Researcher: The target is 1-(5-phosphoribosyl)-5-((5-phosphoribosylamino)methylideneamino)imidazole-4-carboxamide isomerase from Thiomicrospira: MSSMPVVTDIKIKQKSCLLVASFNTGEVFEYSFEYLRVFSPSAEVTGHTPDQAVLQLNKQKVNIEGIVPVGNYAIQIHFNDGHNSGIYSWDTLYSLGKNYQTNWQDYLAKVAKIAQSKVENKQGQTP

The starting nanobody, numbered sequentially rather than by an antibody scheme, is: EVQLVESGGGLVEAGGSLRLSCVASGLGFAKVSYAWFRQVPGQEREFVSHISWLGDRTYYADSVKGRFTISRDNAKNAMYLQMNELKPDDTAVYYCAAWVLRPLSPDVLELRRFWGQGTQVTVSS

Predicted structure:
């Protein structure tokens, strides 16, 4: 069993809308508020199984209103859209940081698919 | 400056109860979450319990769930840990912790954790 990464520092860059987490591995990850909101590990977002995940749209302007530690190894993030049920363990934050590129491209592909579906619906209806 | 002062520790027989208090100063109107940790010499501090800034969410380590209750009184800037059905394994120094988002610069906030000095709880068999 490998040791789990541990967050050593958390900063909020307000103008850039970034949460910056430093880990005991020496790694430093920046998470946009949108990214954290879209990939919130709450049941509202992920559902109870991966197949139940709910695509989060229109989160480009969300802000973080608060960060509340949960135990020794997690934080709860409170967003200004009222979402506060996401508990981000250090393991979750590390995974989100390491997998940013893959997660974000997957999200953008899902968003693009919805936008294409809306265009096809408008073409099938007299615009 | 944020300061946390614990009290209420002591010696108690197994099965007994104690109530710990943590009083914070220097908070102003900051939103704070509180936690209790405990430490046995030679070991890392162990999470015990956490309460959100509104008090609407509480969390407990499995080892204390059902026996310990965390609460807060925001008017007094105080947090409490009611400890029932105490066991010798609960013997430790108990620390209050508070988490506060504080300005590091005009644009940057830093999540800072503050600790109290600790209060000894000793549970005899």

Modeller: All structures and changes in binding here are computed predictions, not laboratory measurements.

Researcher: What does Arg57Gln + Val108Tyr do to the nanobody?

Modeller: It ranks far worse, so the starting design remains the incumbent. Val108 in CDR3 rests against target Lys11, while Arg57 in CDR2 only grazes target Gln76 and Asn84. The variant cannot be placed reliably. Tyrosine may be too bulky beside Lys11, but neither swap is tested alone.

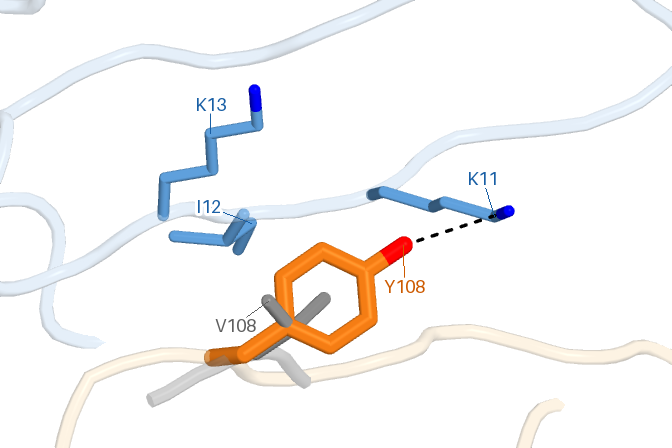
Val108Tyr beside target Lys11, Ile12 and Lys13, with the old side chain gray, the new one orange and target residues blue. Here and below, any dashes link polar atoms that lie close in one sampled model; the discussion ignores those that don't recur across predictions.

Researcher: How about Gly55Asp + Trp99Arg?

Modeller: That ranks better and becomes the incumbent. Arg99 in CDR3 lies against target Pro69, as the tryptophan did. Asp55 in CDR2 brushes target His78, where glycine had no steady contact. Nearby, binder Ser52 gains packing with target Val68, and binder Leu54 with His78, so a better-seated CDR2 may explain the gain.

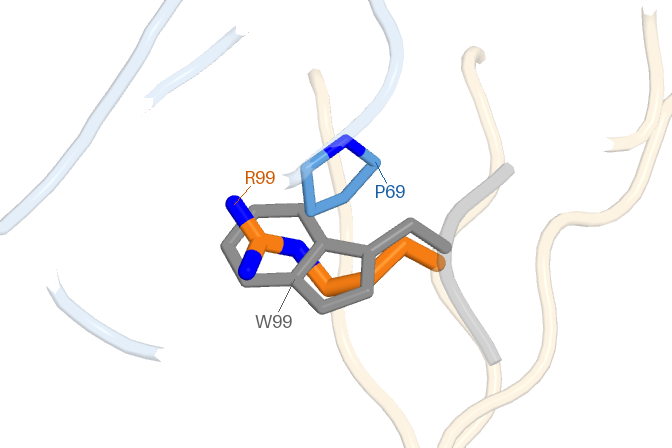
Trp99Arg next to target Pro69.

Researcher: And Tyr34Phe + Leu109Ser on top of that?

Modeller: Predicted affinity decreases, and both swaps are dropped. Position 34 in CDR1 has no steady contact either way. Ser109 keeps the backbone hydrogen bond to target Ile12 but loses leucine's packing against target Gln14, and binder Asp107 also loses a hydrogen bond to Gln14. This stretch of CDR3 may be held less firmly.

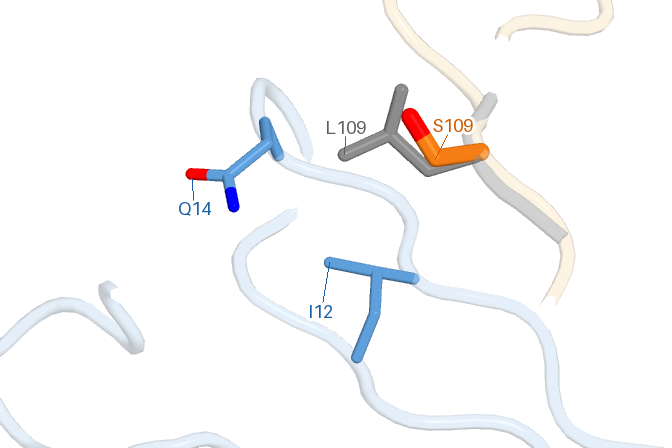
Leu109Ser with target Ile12 and Gln14.

Researcher: What happens with Leu104Gly + Asp107Asn?

Modeller: The modelled interaction gets much weaker, so the incumbent stays. There, Leu104 touches target Lys11, and Asp107 hydrogen-bonds to the backbone of the target's Gln14 and Lys15 loop. The variant has no dependable pose. Glycine could loosen CDR3, while asparagine removes a negative charge that may suit Lys15.

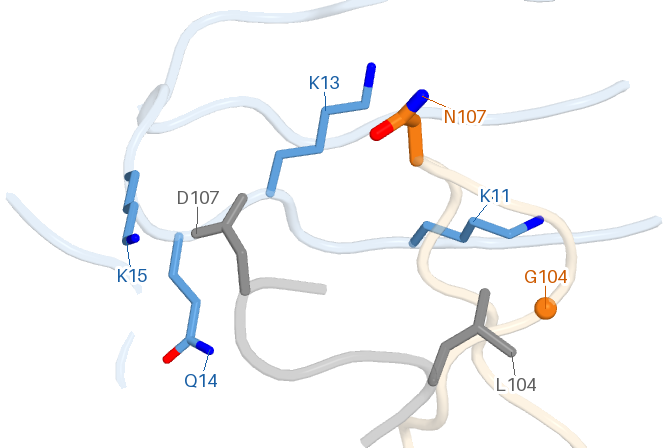
Leu104Gly + Asp107Asn laid onto the earlier design's pose, with target Lys11, Lys13, Gln14 and Lys15.

Researcher: Where does Leu54Ser + Leu109Thr rank?

Modeller: Higher, and both swaps carry forward. Ser54 trades leucine's contact with target His78 for a light touch on target Val68. Thr109 keeps the backbone bond to target Ile12 and, like serine, loses the Gln14 packing, so that packing looks dispensable. Threonine's branched side chain favors an extended backbone, which may suit pairing with a target strand. The pose also shifts, bringing binder Trp53, His50 and Phe47 against target Pro69, Gly71 and Asn72 respectively, while binder Arg99 leaves Pro69.

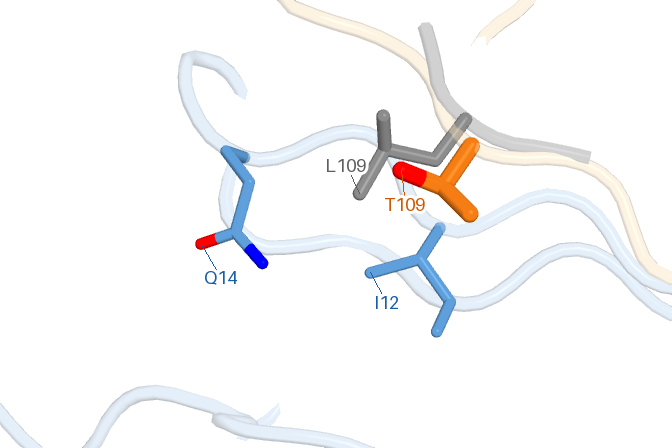
Leu109Thr with target Ile12 and Gln14.

Researcher: What about Asp107Tyr + Leu111Asp?

Modeller: The pair is predicted to impair binding severely and is discarded. In the incumbent, Leu111 pairs its backbone with target Ile10 and nestles against Ile10 and Ile67, while Asp107 holds the target's loop at Gln14 and Lys15. No trustworthy pose emerges for the variant, but burying a carboxylate between isoleucines is probably costly.

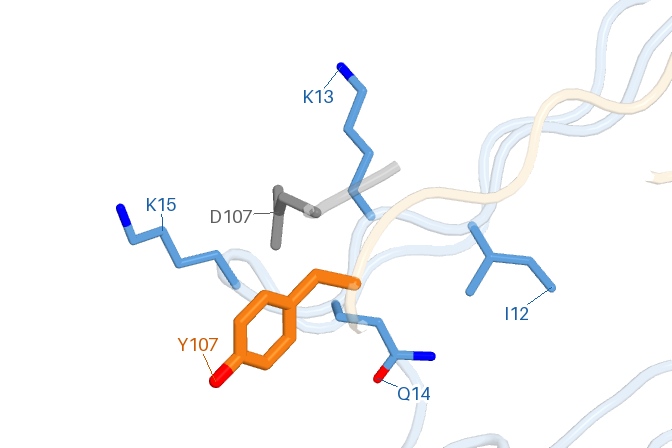
Asp107Tyr laid onto the earlier design's pose, with target Ile12, Lys13, Gln14 and Lys15.

Researcher: How does Glu110Asp + Leu111Ala fare?

Modeller: It ranks far lower, leaving the incumbent in place. Glu110 lies across target Asp9 and Lys11, despite sharing Asp9's charge. The variant's placement is too uncertain to show new contacts. Both side chains get shorter, so aspartate may fit that surface less well, and alanine probably cannot fill leucine's space against target Ile10 and Ile67.

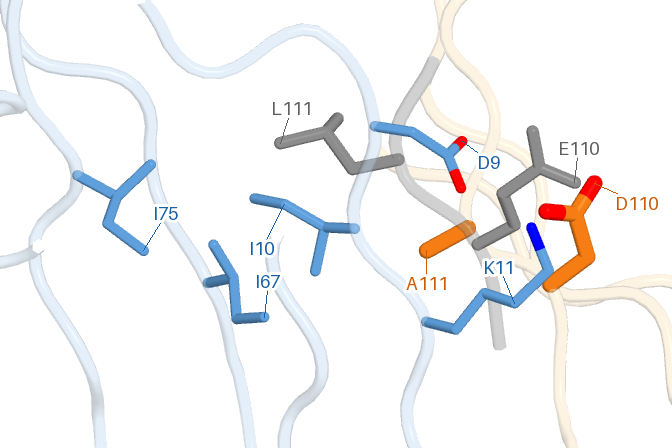
Glu110Asp + Leu111Ala among target Asp9, Ile10, Lys11, Ile67 and Ile75.

Researcher: And the trial with Ser33Ala + Pro103Arg?

Modeller: Predicted affinity increases, making this the incumbent. Ser33 in CDR1 hardly reached target Pro69, whereas alanine settles against it, a reasonable match of methyl group and nonpolar ring. Position 103 has no steady contact before or after, though replacing proline could change CDR3's shape. Binder Arg113 also exchanges its hydrogen bond to target Asn72 for a backbone bond with target Thr8, extending the strand pairing. Either swap could be responsible.

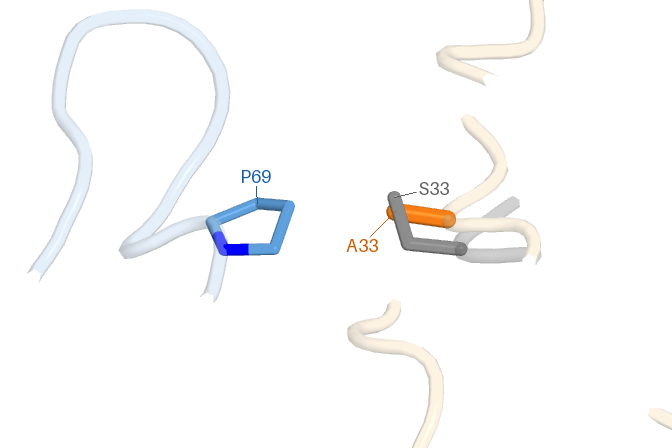
Ser33Ala next to target Pro69.

Researcher: What comes of Leu104Ala + Val108Tyr?

Modeller: It ranks much worse and is not kept. Leu104 now only skims target Lys11, while Val108 sits against it, and the variant finds no convincing pose. Both trials containing Tyr108 end this way, which suggests that the ring does not fit, although each includes another swap.

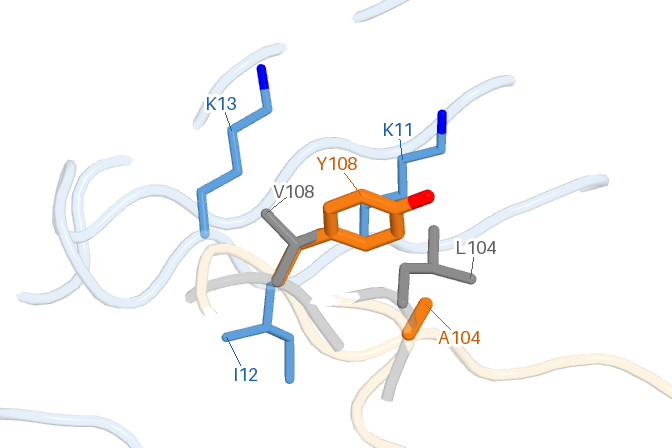
Leu104Ala + Val108Tyr beside target Lys11, Ile12 and Lys13.

Researcher: What is the effect of Arg99Gln + Asp107Ser?

Modeller: Predicted affinity decreases sharply, so the incumbent holds. By now Arg99 hydrogen-bonds to the backbone of target Val7 and leans on target Trp90. Glutamine loses that bond and makes only glancing contacts. Ser107 retains the backbone pairing with target Gln14 and the packing against Lys15, but lacks aspartate's other bonds to their backbone. Both losses plausibly matter.

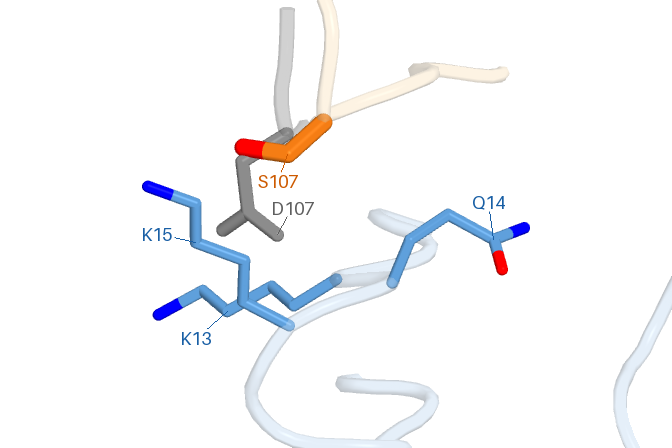
Asp107Ser with target Lys13, Gln14 and Lys15.

Researcher: How about Tyr34Phe + Ser54Lys?

Modeller: The modelled interaction gets stronger, and both swaps are kept. Ser54 had no steady contact in the incumbent, but lysine reaches target Val68, probably using the hydrocarbon part of its long side chain. Binder Leu111 also gains contact with target Pro69. Phe34 still makes no lasting contact and has appeared in a lower-ranked pair too, so its contribution is unclear.

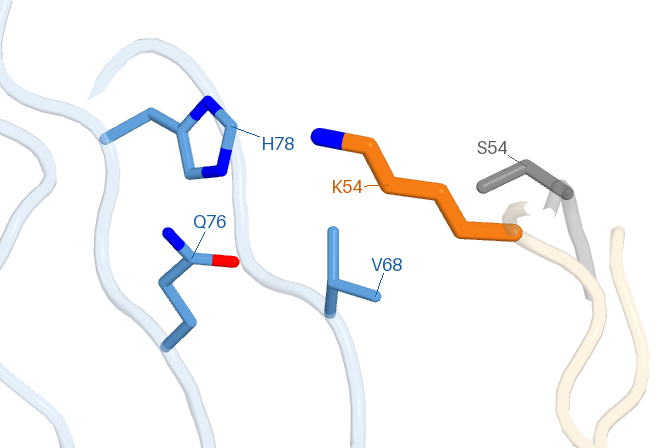
Ser54Lys near target Val68, Gln76 and His78.

Researcher: What does Trp53Tyr + Arg99Leu do?

Modeller: It ranks far lower and is set aside. Tyr53 covers target Val68 and Pro69, as tryptophan did. Leu99 lies against target Pro69 and Asn72, giving up arginine's contacts with target Val7 and Trp90. Leucine's side chain cannot donate a hydrogen bond, and position 99 seems the likelier cause.

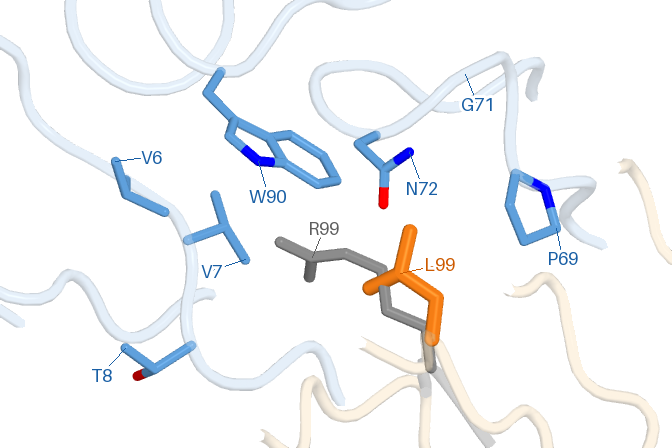
Arg99Leu with target residues including Val7, Pro69, Asn72 and Trp90.

Researcher: And His50Glu + Glu110Arg?

Modeller: That is predicted to impair binding greatly, so neither swap stays. His50 hydrogen-bonds to the backbone of target Gly71 and fits against Gly71 and Asn72, whereas glutamate scarcely meets them. Arg110 replaces glutamate's salt bridge to target Lys11 with one to target Asp9. This relieves a like-charge pairing, but any benefit seems outweighed, with binder Arg99 also losing its bond to target Val7.

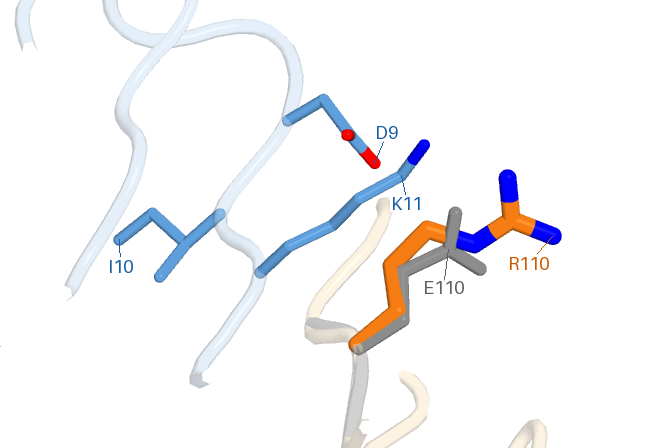
Glu110Arg beside target Asp9, Ile10 and Lys11.

Researcher: Where does Asp107Phe + Val108Thr land?

Modeller: It ranks far worse than the incumbent, which stands. The variant has no reliable pose, so only the old contacts offer clues. Phenylalanine cannot supply aspartate's side-chain hydrogen bonding at target Gln14 and Lys15. Threonine keeps valine's shape but puts a hydroxyl where a nonpolar group met target Lys11.

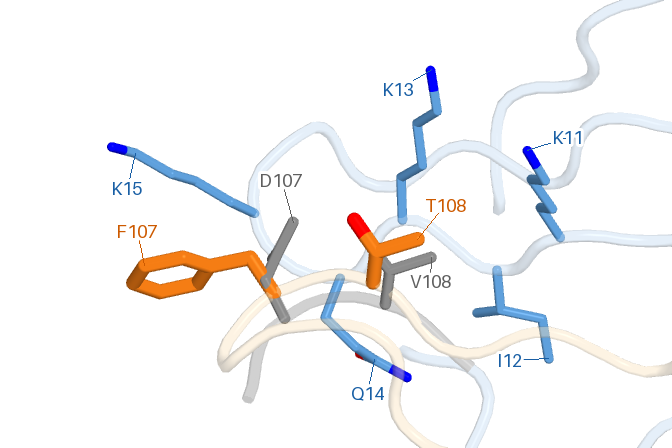
Asp107Phe + Val108Thr along target Lys11 through Lys15.

Researcher: What happens with Leu101Lys + Leu111Phe?

Modeller: The modelled interaction gets far weaker, and the pair is rejected. Lys101 loses leucine's hydrophobic contact with target Ile67. Phe111 keeps the backbone bond to target Ile10, but its ring meets target Ile12 instead of Ile10, Ile67 and Pro69. The pose shifts, and binder His50 loses its bond to target Gly71. This nonpolar patch may tolerate charge or extra bulk poorly.

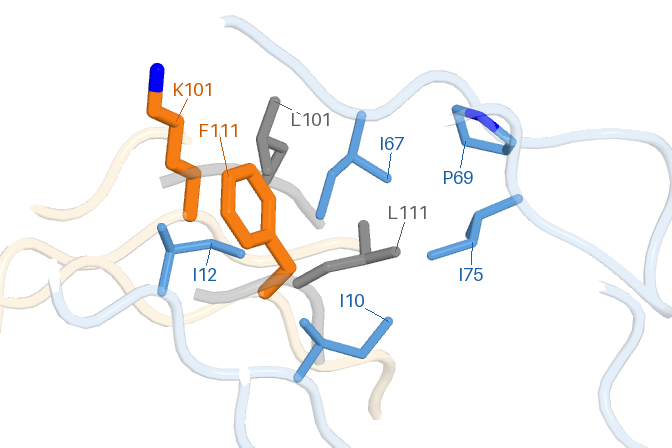
Leu101Lys + Leu111Phe among target Ile10, Ile12, Ile67, Pro69 and Ile75.

Researcher: How does Tyr59Gly + Arg99Lys compare?

Modeller: Predicted affinity decreases a great deal, and the incumbent is unchanged. Glycine removes Tyr59's contact with target Gly71. Lys99 keeps the positive charge but bonds to the Gly71 backbone, leaving target Val7 and Trp90. Charge alone may therefore be no substitute for arginine's reach and flat guanidinium group, though the missing tyrosine could also account for the drop.

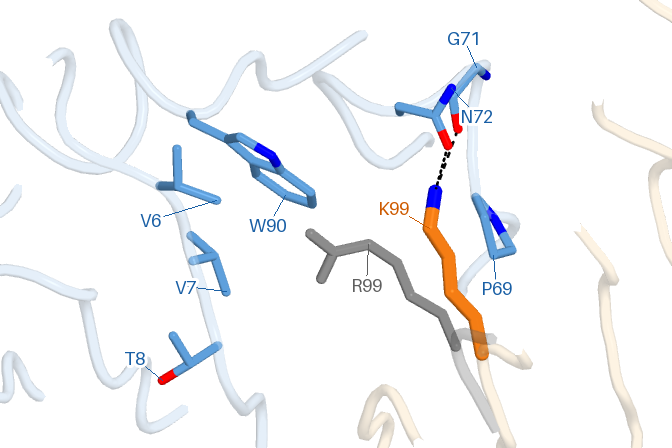
Arg99Lys with target residues including Val7, Gly71 and Trp90.

Researcher: What about Tyr59Asn + Arg113Met?

Modeller: It ranks lower, so the incumbent stays. Met113 preserves both the backbone bond and the packing with target Thr8, which evidently do not need arginine. Asn59 loses the tyrosine's contact with target Gly71, and binder Ala33 comes away from target Pro69. Losing the aromatic ring is the more plausible explanation.

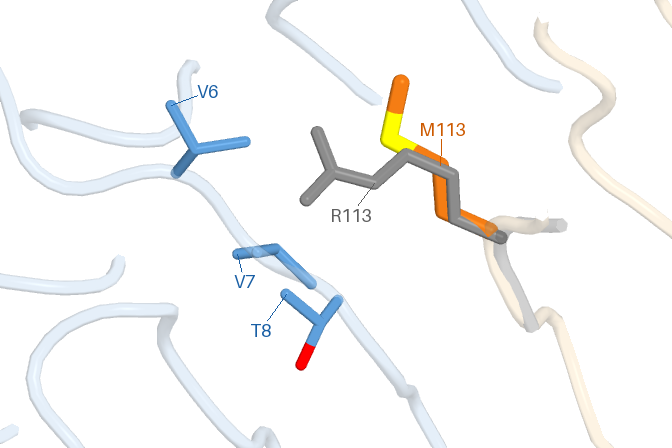
Arg113Met beside target Val6, Val7 and Thr8.

Researcher: Which design is best overall?

Modeller: The incumbent reached with Tyr34Phe + Ser54Lys, which ranks far better than the start and has a confidently predicted interface. Relative to the start, it carries Ser33Ala + Tyr34Phe + Leu54Lys + Gly55Asp + Trp99Arg + Pro103Arg + Leu109Thr.

Its sequence is: EVQLVESGGGLVEAGGSLRLSCVASGLGFAKVAFAWFRQVPGQEREFVSHISWKDDRTYYADSVKGRFTISRDNAKNAMYLQMNELKPDDTAVYYCAARVLRRLSPDVTELRRFWGQGTQVTVSS

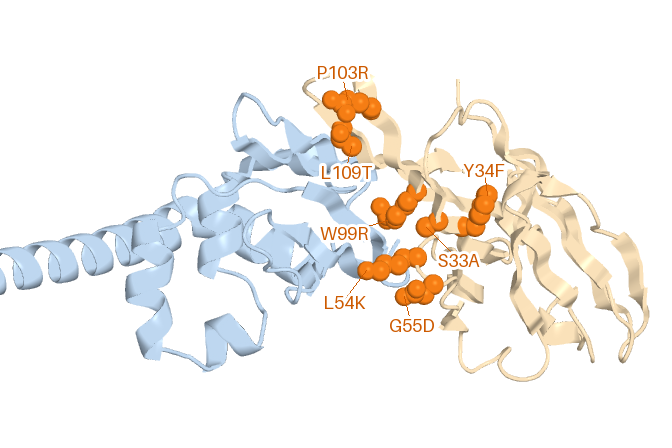
The whole final complex, with the target pale blue, the binder pale orange and side chains that differ from the start as orange spheres.

Researcher: So what does this target want from a binder?

Modeller: The predictions favor a CDR3 that runs along the target's strand, with binder positions 113, 111, 109 and 107 pairing backbone to backbone with target Thr8, Ile10, Ile12 and Gln14. Along it, they favor aspartate at 107 for the loop backbone, compact valine at 108 and glutamate at 110 against target Lys11, and threonine at 109. Leucines at 101 and 111 suit the hydrophobic patch around target Ile67, and arginine at 99 links target Val7 and Trp90.

Over target Val68 to Asn72, the favored binder offers a small nonpolar Ala33, a long Lys54, a hydrogen-bonding His50 and aromatic rings at 37, 47, 53 and 59. The predictions argue against replacing Arg99, Asp107 or Leu111, adding bulk at 108, introducing charge at 50 or 101, or removing the ring at 59. Since every trial pairs its swaps, each single-position preference remains an inference.